Target, a GIY-YIG nuclease family protein from an unclassified Brevundimonas: MKTNEMRLHGDKALTEWEPLWVRVPDGLKEYQPDLRYKVGLYRVLLNGIVMAIGTGTDKGGGMAKRLSDFIRASWSGRNHYVGRQIYENRDRLVVEVLIVGSDSDARKVARGLKRPMVHHHRPEWTVPSLRPQKAKARQKRPARPYDGVFPTIAHAPVHTAA

Starting nanobody, numbered sequentially along the chain: QVQLVESGGGLVQAGGSLRLSCAASERTLSNSVMGWFRQAPGKEREFVAAIRGNGGSTDYADSVKGRFTISRDNNKNTISLQMNSLKPEDTAVYYCAAGGIYAIMRDERDYKHWGQGTQVTVSS

Predicted structure:
Amino acid sequence: MKTNEMRLHGDKALTEWEPLWVRVPDGLKEYQPDLRYKVGLYRVLLNGIVMAIGTGTDKGGGMAKRLSDFIRASWSGRNHYVGRQIYENRDRLVVEVLIVGSDSDARKVARGLKRPMVHHHRPEWTVPSLRPQKAKARQKRPARPYDGVFPTIAHAPVHTAA
Amino acid sequence: QVQLVESGGGLVQAGGSLRLSCAASERTLSNSVMGWFRQAPGKEREFVAAIRGNGGSTDYADSVKGRFTISRDNNKNTISLQMNSLKPEDTAVYYCAAGGIYAIMRDERDYKHWGQGTQVTVSS
Repeated sequence: MKTNEMRLHGDKALTEWEPLWVRVPDGLKEYQPDLRYKVGLYRVLLNGIVMAIGTGTDKGGGMAKRLSDFIRASWSGRNHYVGRQIYENRDRLVVEVLIVGSDSDARKVARGLKRPMVHHHRPEWTVPSLRPQKAKARQKRPARPYDGVFPTIAHAPVHTAA
Repeated sequence: QVQLVESGGGLVQAGGSLRLSCAASERTLSNSVMGWFRQAPGKEREFVAAIRGNGGSTDYADSVKGRFTISRDNNKNTISLQMNSLKPEDTAVYYCAAGGIYAIMRDERDYKHWGQGTQVTVSS
């Protein structure tokens, strides 16, 4: 069994991915056409501190679409805590991207990298328990509990604790 | 347009060293990914090493890791490849290449500018 240090995401361990973040020179100032079809992770930093990490895996526009969503006036995601924080701080943020690839395999690798990267950096906006107390209260209850059907596997469905 | 000119290739005995250089004709490549690929006779071109412009992060093929070192001089708009402990398997035409700031370093399709190549021959 591999430890987390030895686990590969695509062809690299987490420690090999970490130095590959690339700064977006103008941050969120404008649309980034050179990021079209690039797939990976984004992160935003405030005063050198990583505040949020997410995926840029949109099939139609990739990372370029994801970053443009944060600054588009009609984007509904800014009604959520992370989106609002990014928009409100957009002129002060450093933006970096981690490019995994440009195809469907890269999308899968990028999605698998997010959780380890969030665990490694503990970004205040992305990790609910690290948010200011007022923001934590708003995240306390989902609007709807899960009511779907669990997949049928040889084992019982996962139980949730209250 | 962007032109890439390799130099430093030649004949060397196994265990020896060579240093390849690549000069770019335009300063606008200072933020670009630049790298080295190689092609041996009868084989597909393969990734060797690359370096990003901002902060200089690097990536290496497993076959050269620990023996080759890529470096960049943005003031001279050049990259270099120091090749130590050379083996006959390193014999190939070495190509300098440049891509955009977000190029996927190991993917030759992301490199838009290519040099003409320089021959490296490692004899036993």

The site combined hydrophobic target residues, including Leu20, Val22, Val24, Leu35 and Val97, with charged ones such as Lys12, Glu16 and Lys38. From the nanobody's CDR3, Tyr102 lay against the target's Val22, Val24, Asp34, Leu35 and Val97, and Ile104 against its Lys38 and Gly101. Binder residues Asp59, Lys65, Arg106 and Asp110 formed salt bridges with target Lys12, Glu16, Asp11 and Lys38, respectively. All structures and changes in binding described here were computed, and none was measured.

The N54D/Y102N mutant ranked far worse than the starting design, which remained the working design. It could not be placed reliably on the target. Binder Asn54 had only grazed target Val22 and Arg23, whereas Tyr102 had covered a largely hydrophobic patch. Replacing that ring with a small amide was the likelier cause, although the substitutions were not separated.

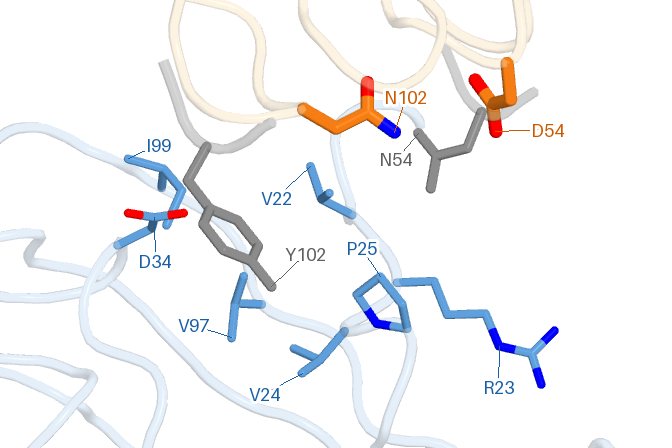
N54D/Y102N laid onto the earlier pose near target Val22, Arg23 and Val97, with old side chains gray, new ones orange and target residues blue. In every panel, a dashed line is a polar contact in that particular model; the description keeps to bonds found in a majority of the models.

S57G/I101P was predicted to bind more tightly and became the working design. Binder Ser57 had rested on target Leu20, and Ile101 on Pro25. Their replacements made only light contact, Gly57 with Pro19 and Leu20 and Pro101 with Val22, while binder Asp59 gained packing against target Lys12. Glycine may have made room and proline may have stiffened CDR3, but neither could be credited individually.

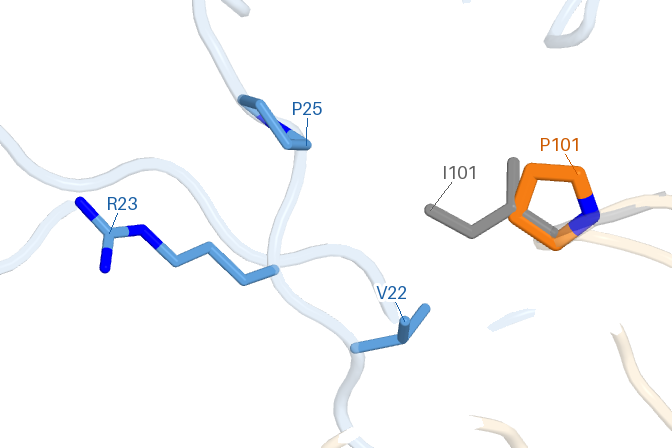
I101P beside target Val22, Arg23 and Pro25.

Predicted affinity was far lower for G57E/P101L/Y102N/D110G, and no dependable complex emerged. The binder gave up the Tyr102 ring, which in the working design also reached target Ile99, and the acid that paired with target Lys38. Either loss, or the added bulk at 57 and 101, could have contributed.

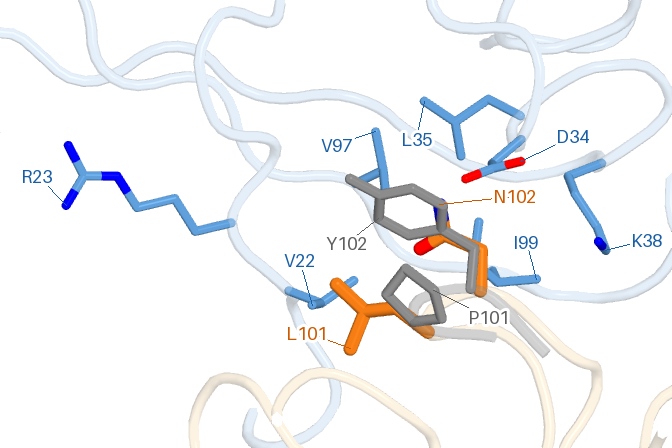
Y102N and P101L laid onto the earlier pose near target Val22, Leu35 and Ile99.

G57R alone ranked far worse. The arginine made fuller contact with target Pro19 and Leu20 than glycine had, but binder Asp59 lost its salt bridge and packing with Lys12, and Tyr102 lost touch with Ile99. A long, charged side chain here apparently shifted the rest of the interface.

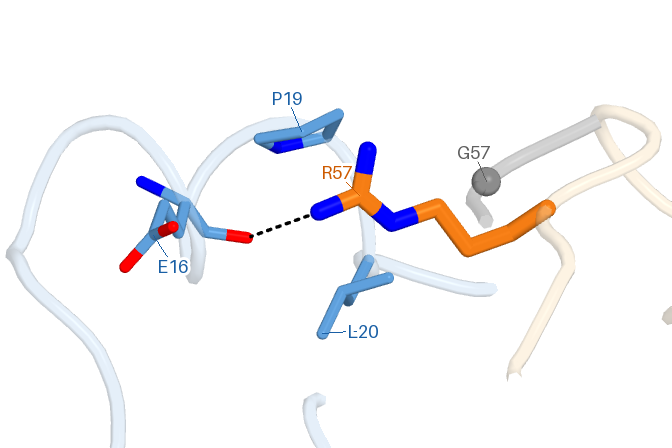
G57R beside target Glu16, Pro19 and Leu20.

G57R/I104T was also far inferior by the score. Binder Arg57 hydrogen-bonded to the backbone of target Pro19, and Pro101 met Asp34, but the same Lys12 and Ile99 contacts disappeared. Where Ile104 had sat against target Lys38, Gly101 and Ser102, the smaller threonine only brushed Ile99, Val100 and Gly101. Since G57R was costly by itself, the threonine's share was unclear.

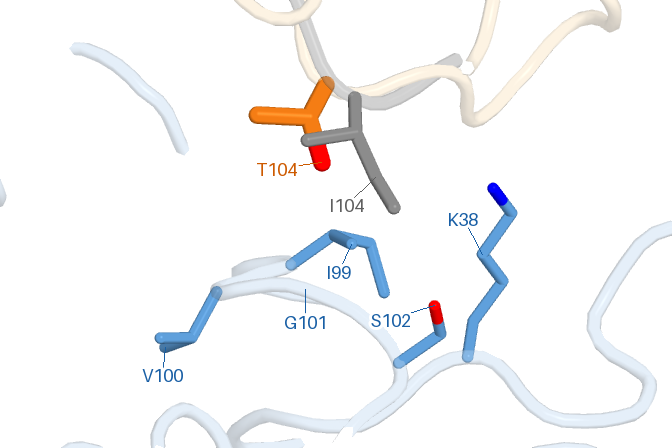
I104T near target Lys38, Ile99, Val100 and Gly101.

D110L was expected to reduce affinity greatly, and left the binding mode uncertain. Leucine is close to aspartate in size but cannot form a salt bridge with target Lys38. As a lone substitution, it suggested that this charge pair helped hold CDR3 in place.

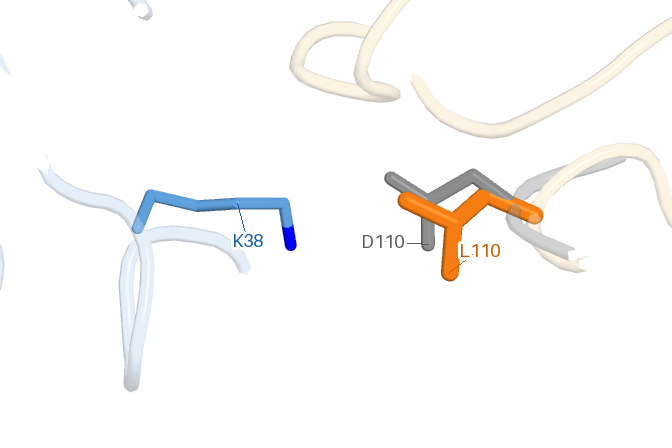
D110L opposite target Lys38.

The G57R/D59W/Y102L/I104N mutant was predicted to bind much more weakly, with no trustworthy placement. Besides carrying the unfavorable Arg57, it removed the acid facing target Lys12 and put a polar residue at binder position 104. Leucine kept position 102 hydrophobic, though it offered less surface than tyrosine. The individual effects could not be resolved.

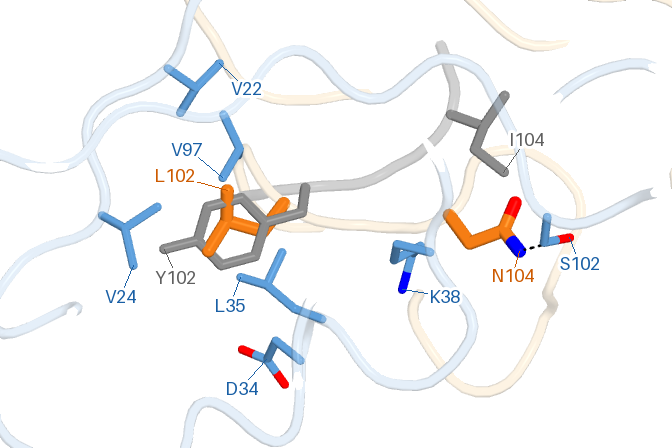
Y102L and I104N near target Val22, Val24, Leu35 and Lys38.

D59W/Y102M/I104H/D110W ranked far below the working design and did not settle convincingly on the target. Bulky tryptophans replaced the acids paired with target Lys12 and Lys38, while a flexible methionine and a polar histidine replaced the main CDR3 packing residues. Charge pairing and shape were probably both disturbed.

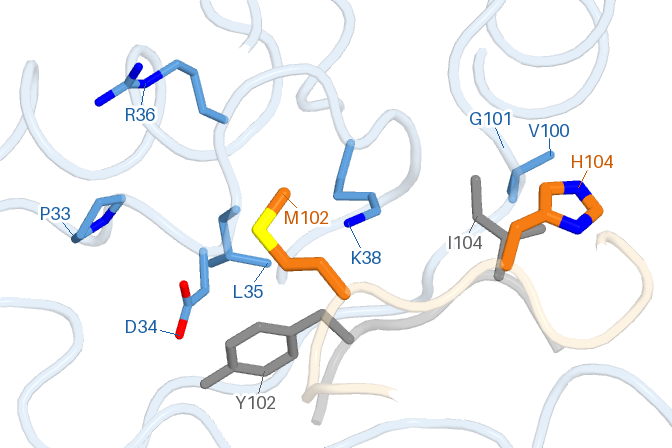
Y102M and I104H laid onto the earlier pose near target Asp34, Leu35, Lys38 and Gly101.

For R52W/T58L/D59W/D110Y, predicted affinity was again much lower and the complex was poorly defined. Binder Arg52 had lightly touched target Leu20, Val22 and Ile99, and Thr58 had skimmed Leu20. Tyr102 and Ile104 were retained, but both lysine-facing acids were gone. The loss of Asp110 may have been enough, given the D110L result.

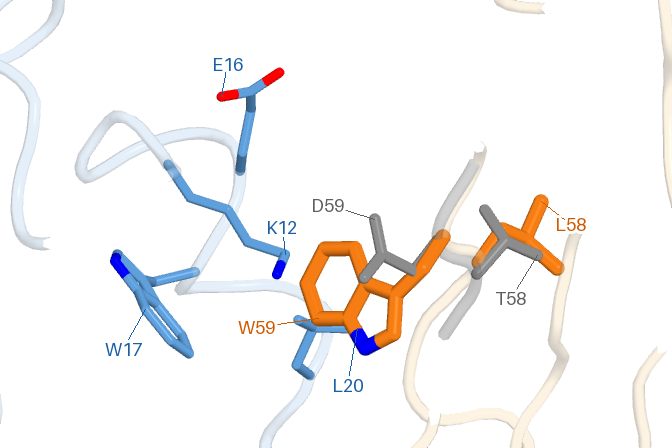
D59W and T58L laid onto the earlier pose near target Lys12, Glu16 and Leu20.

T58L/D59Q/M105I/R106Y scored as far inferior. Binder Gln59 still lay against target Lys12 but could not form the salt bridge, and Tyr106 traded the Asp11 salt bridge for a hydrogen bond to the Val100 backbone. Neither Leu58 nor Ile105 kept its predecessor's contact with target Leu20, and Tyr102 lost Ile99. Uncovering Leu20 was one plausible cost among several.

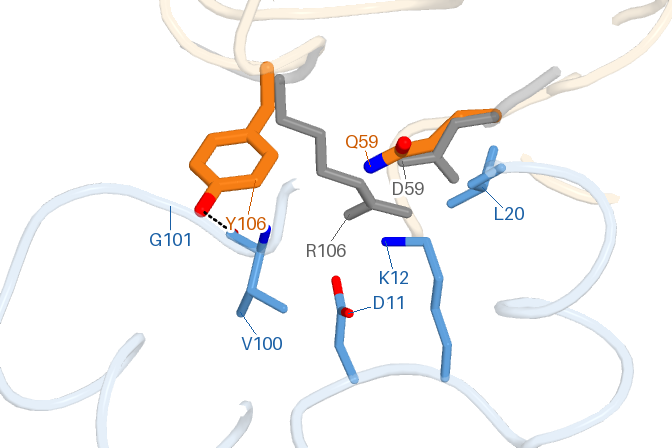
D59Q and R106Y near target Asp11, Lys12, Leu20 and Val100.

P101T/Y102R/R106Y/D110N was expected to reduce affinity sharply, and its position on the target was unresolved. It brought a positive charge to the hydrophobic patch under binder residue 102 and neutralized the partner of target Lys38. Both seemed poor matches, though the lost proline and Asp11 salt bridge could also have mattered.

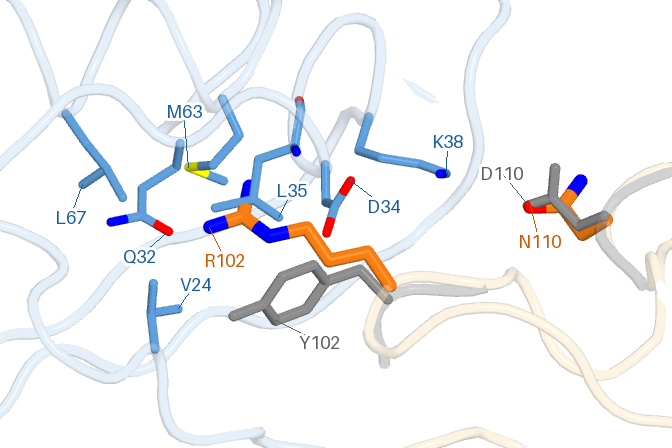
Y102R and D110N laid onto the earlier pose near target Val24, Asp34, Leu35 and Lys38.

N54S ranked better and was carried forward into the working design. Binder Asn54 had by then no persistent target contact, whereas serine lightly touched Val22, and binder Arg106 gained packing against target Asp11. The smaller side chain may have let CDR2 sit more comfortably, but these modest contact changes did not fully explain the gain.

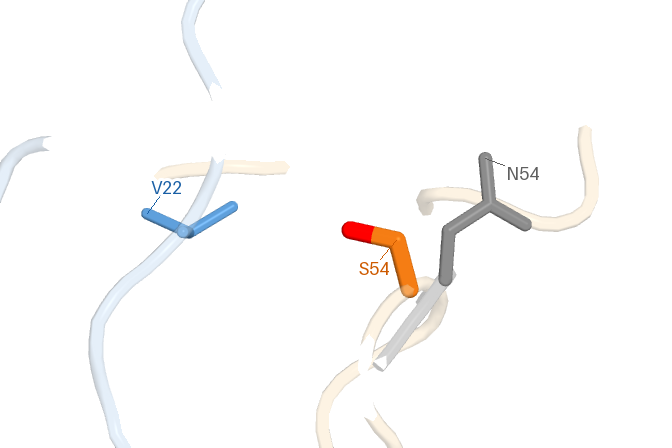
N54S beside target Val22.

The S54L/G57I/P101I/Y102D mutant was predicted to bind far more weakly and yielded no credible arrangement. Larger hydrophobic side chains replaced binder residues that had made only glancing contact around target Leu20 and Val22. Aspartate at 102 also put a negative charge against the hydrophobic patch and near target Asp34, a likely double penalty.

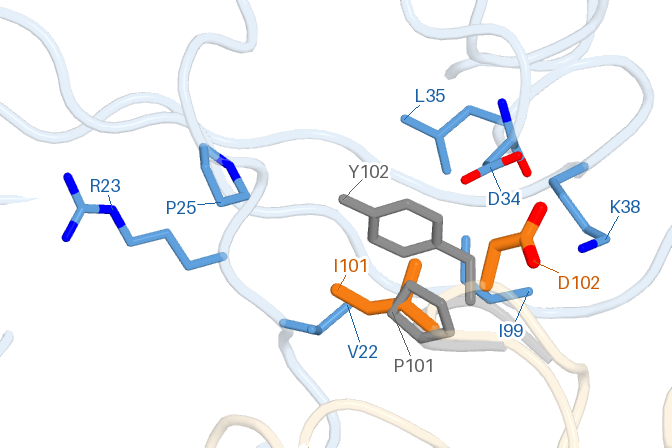
Y102D and P101I laid onto the earlier pose near target Val22, Pro25, Asp34 and Leu35.

V33T/D59T/R106S/D110E had higher predicted affinity and became the working design. Binder Glu110 preserved the salt bridge with target Lys38, Thr59 left Lys12 to rest on Leu20, and Ser54 gained a hydrogen bond to the Arg23 backbone. Neither Thr33 nor Ser106 contacted the target steadily, and Tyr102 lost Ile99. Removing Arg106 sacrificed the Asp11 salt bridge but also took a positive charge away from Lys12. No single substitution could be credited, but the Asp11, Lys12 and Ile99 contacts were dispensable in this combination, so their loss may not explain the earlier setbacks.

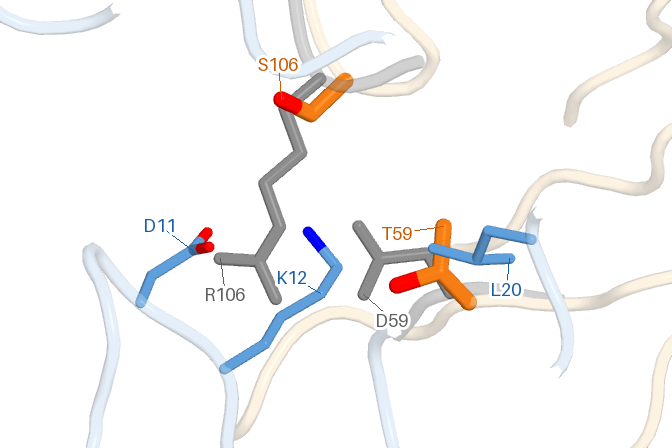
D59T and R106S near target Asp11, Lys12 and Leu20.

I104N ranked worse and was not kept. Binder Ile104 had fitted against target Lys38 and Gly101, while asparagine only grazed these and Val100. A branched hydrocarbon probably suited the aliphatic stem of the lysine and the exposed glycine better than an amide did.

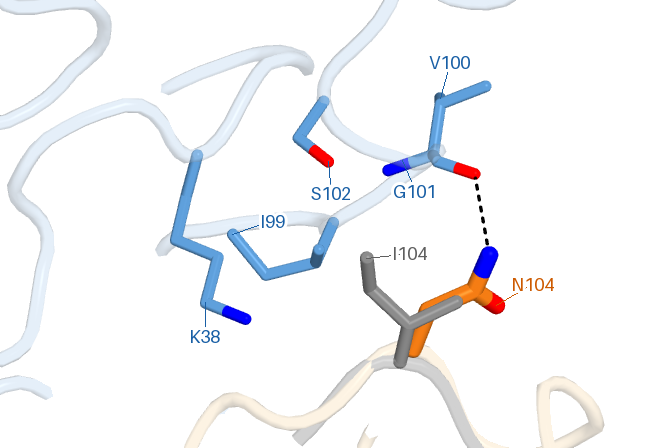
I104N near target Lys38, Val100 and Gly101.

R52E was predicted to bind much more weakly. Glutamate pressed against target Leu20, where arginine had lightly touched Leu20, Val22 and Ile99, and the backbone of binder Tyr102 gained a hydrogen bond to Lys38. However, Ser54 lost its bond to the target's Arg23 backbone. Arg52 may have helped position CDR2, or the hydrophobic surface may have tolerated a carboxylate poorly.

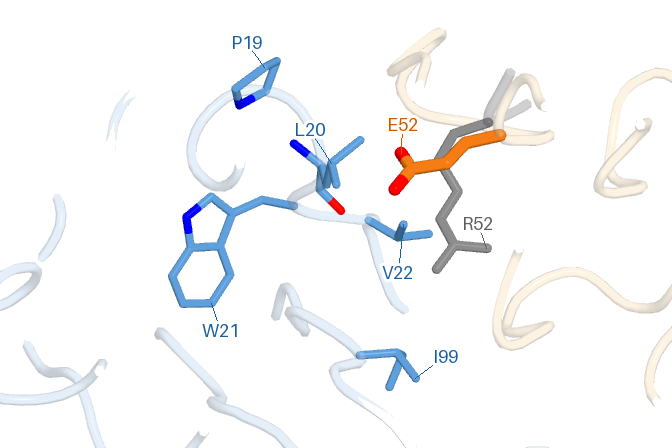
R52E near target Leu20, Val22 and Ile99.

The best design overall carried V33T/N54S/S57G/D59T/I101P/R106S/D110E. It ranked far better than the start, and its interface was modelled with confidence.

Final nanobody: QVQLVESGGGLVQAGGSLRLSCAASERTLSNSTMGWFRQAPGKEREFVAAIRGSGGGTTYADSVKGRFTISRDNNKNTISLQMNSLKPEDTAVYYCAAGGPYAIMSDEREYKHWGQGTQVTVSS

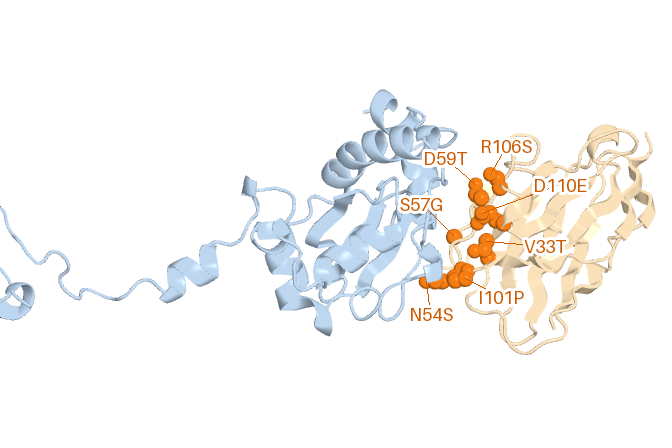
The final complex, with the target pale blue, the binder pale orange and side chains that differ from the start as orange spheres.

The predictions favored a binder with tyrosine at 102 over the target's Val22, Val24, Leu35 and Val97, isoleucine at 104 against Lys38 and Gly101, and an acid at 110 to pair with Lys38. Single substitutions supported the last two preferences. Every mutant lacking Tyr102 ranked far worse, but that residue was never changed alone. Binder Thr59 and Met105 covered target Leu20, and framework Lys65, which was never varied, paired with Glu16.

In CDR2, the predictions favored keeping Arg52 and using small residues nearby: serine at 54, within hydrogen-bonding reach of the target's Arg23 backbone, and glycine at 57, which arrived together with proline at 101. They argued against a large side chain at 57, an acid at 52, a smaller or polar residue at 104 and an uncharged one at 110. Salt bridges to target Asp11 and Lys12 appeared optional, and a new local contact was no guarantee of higher predicted affinity.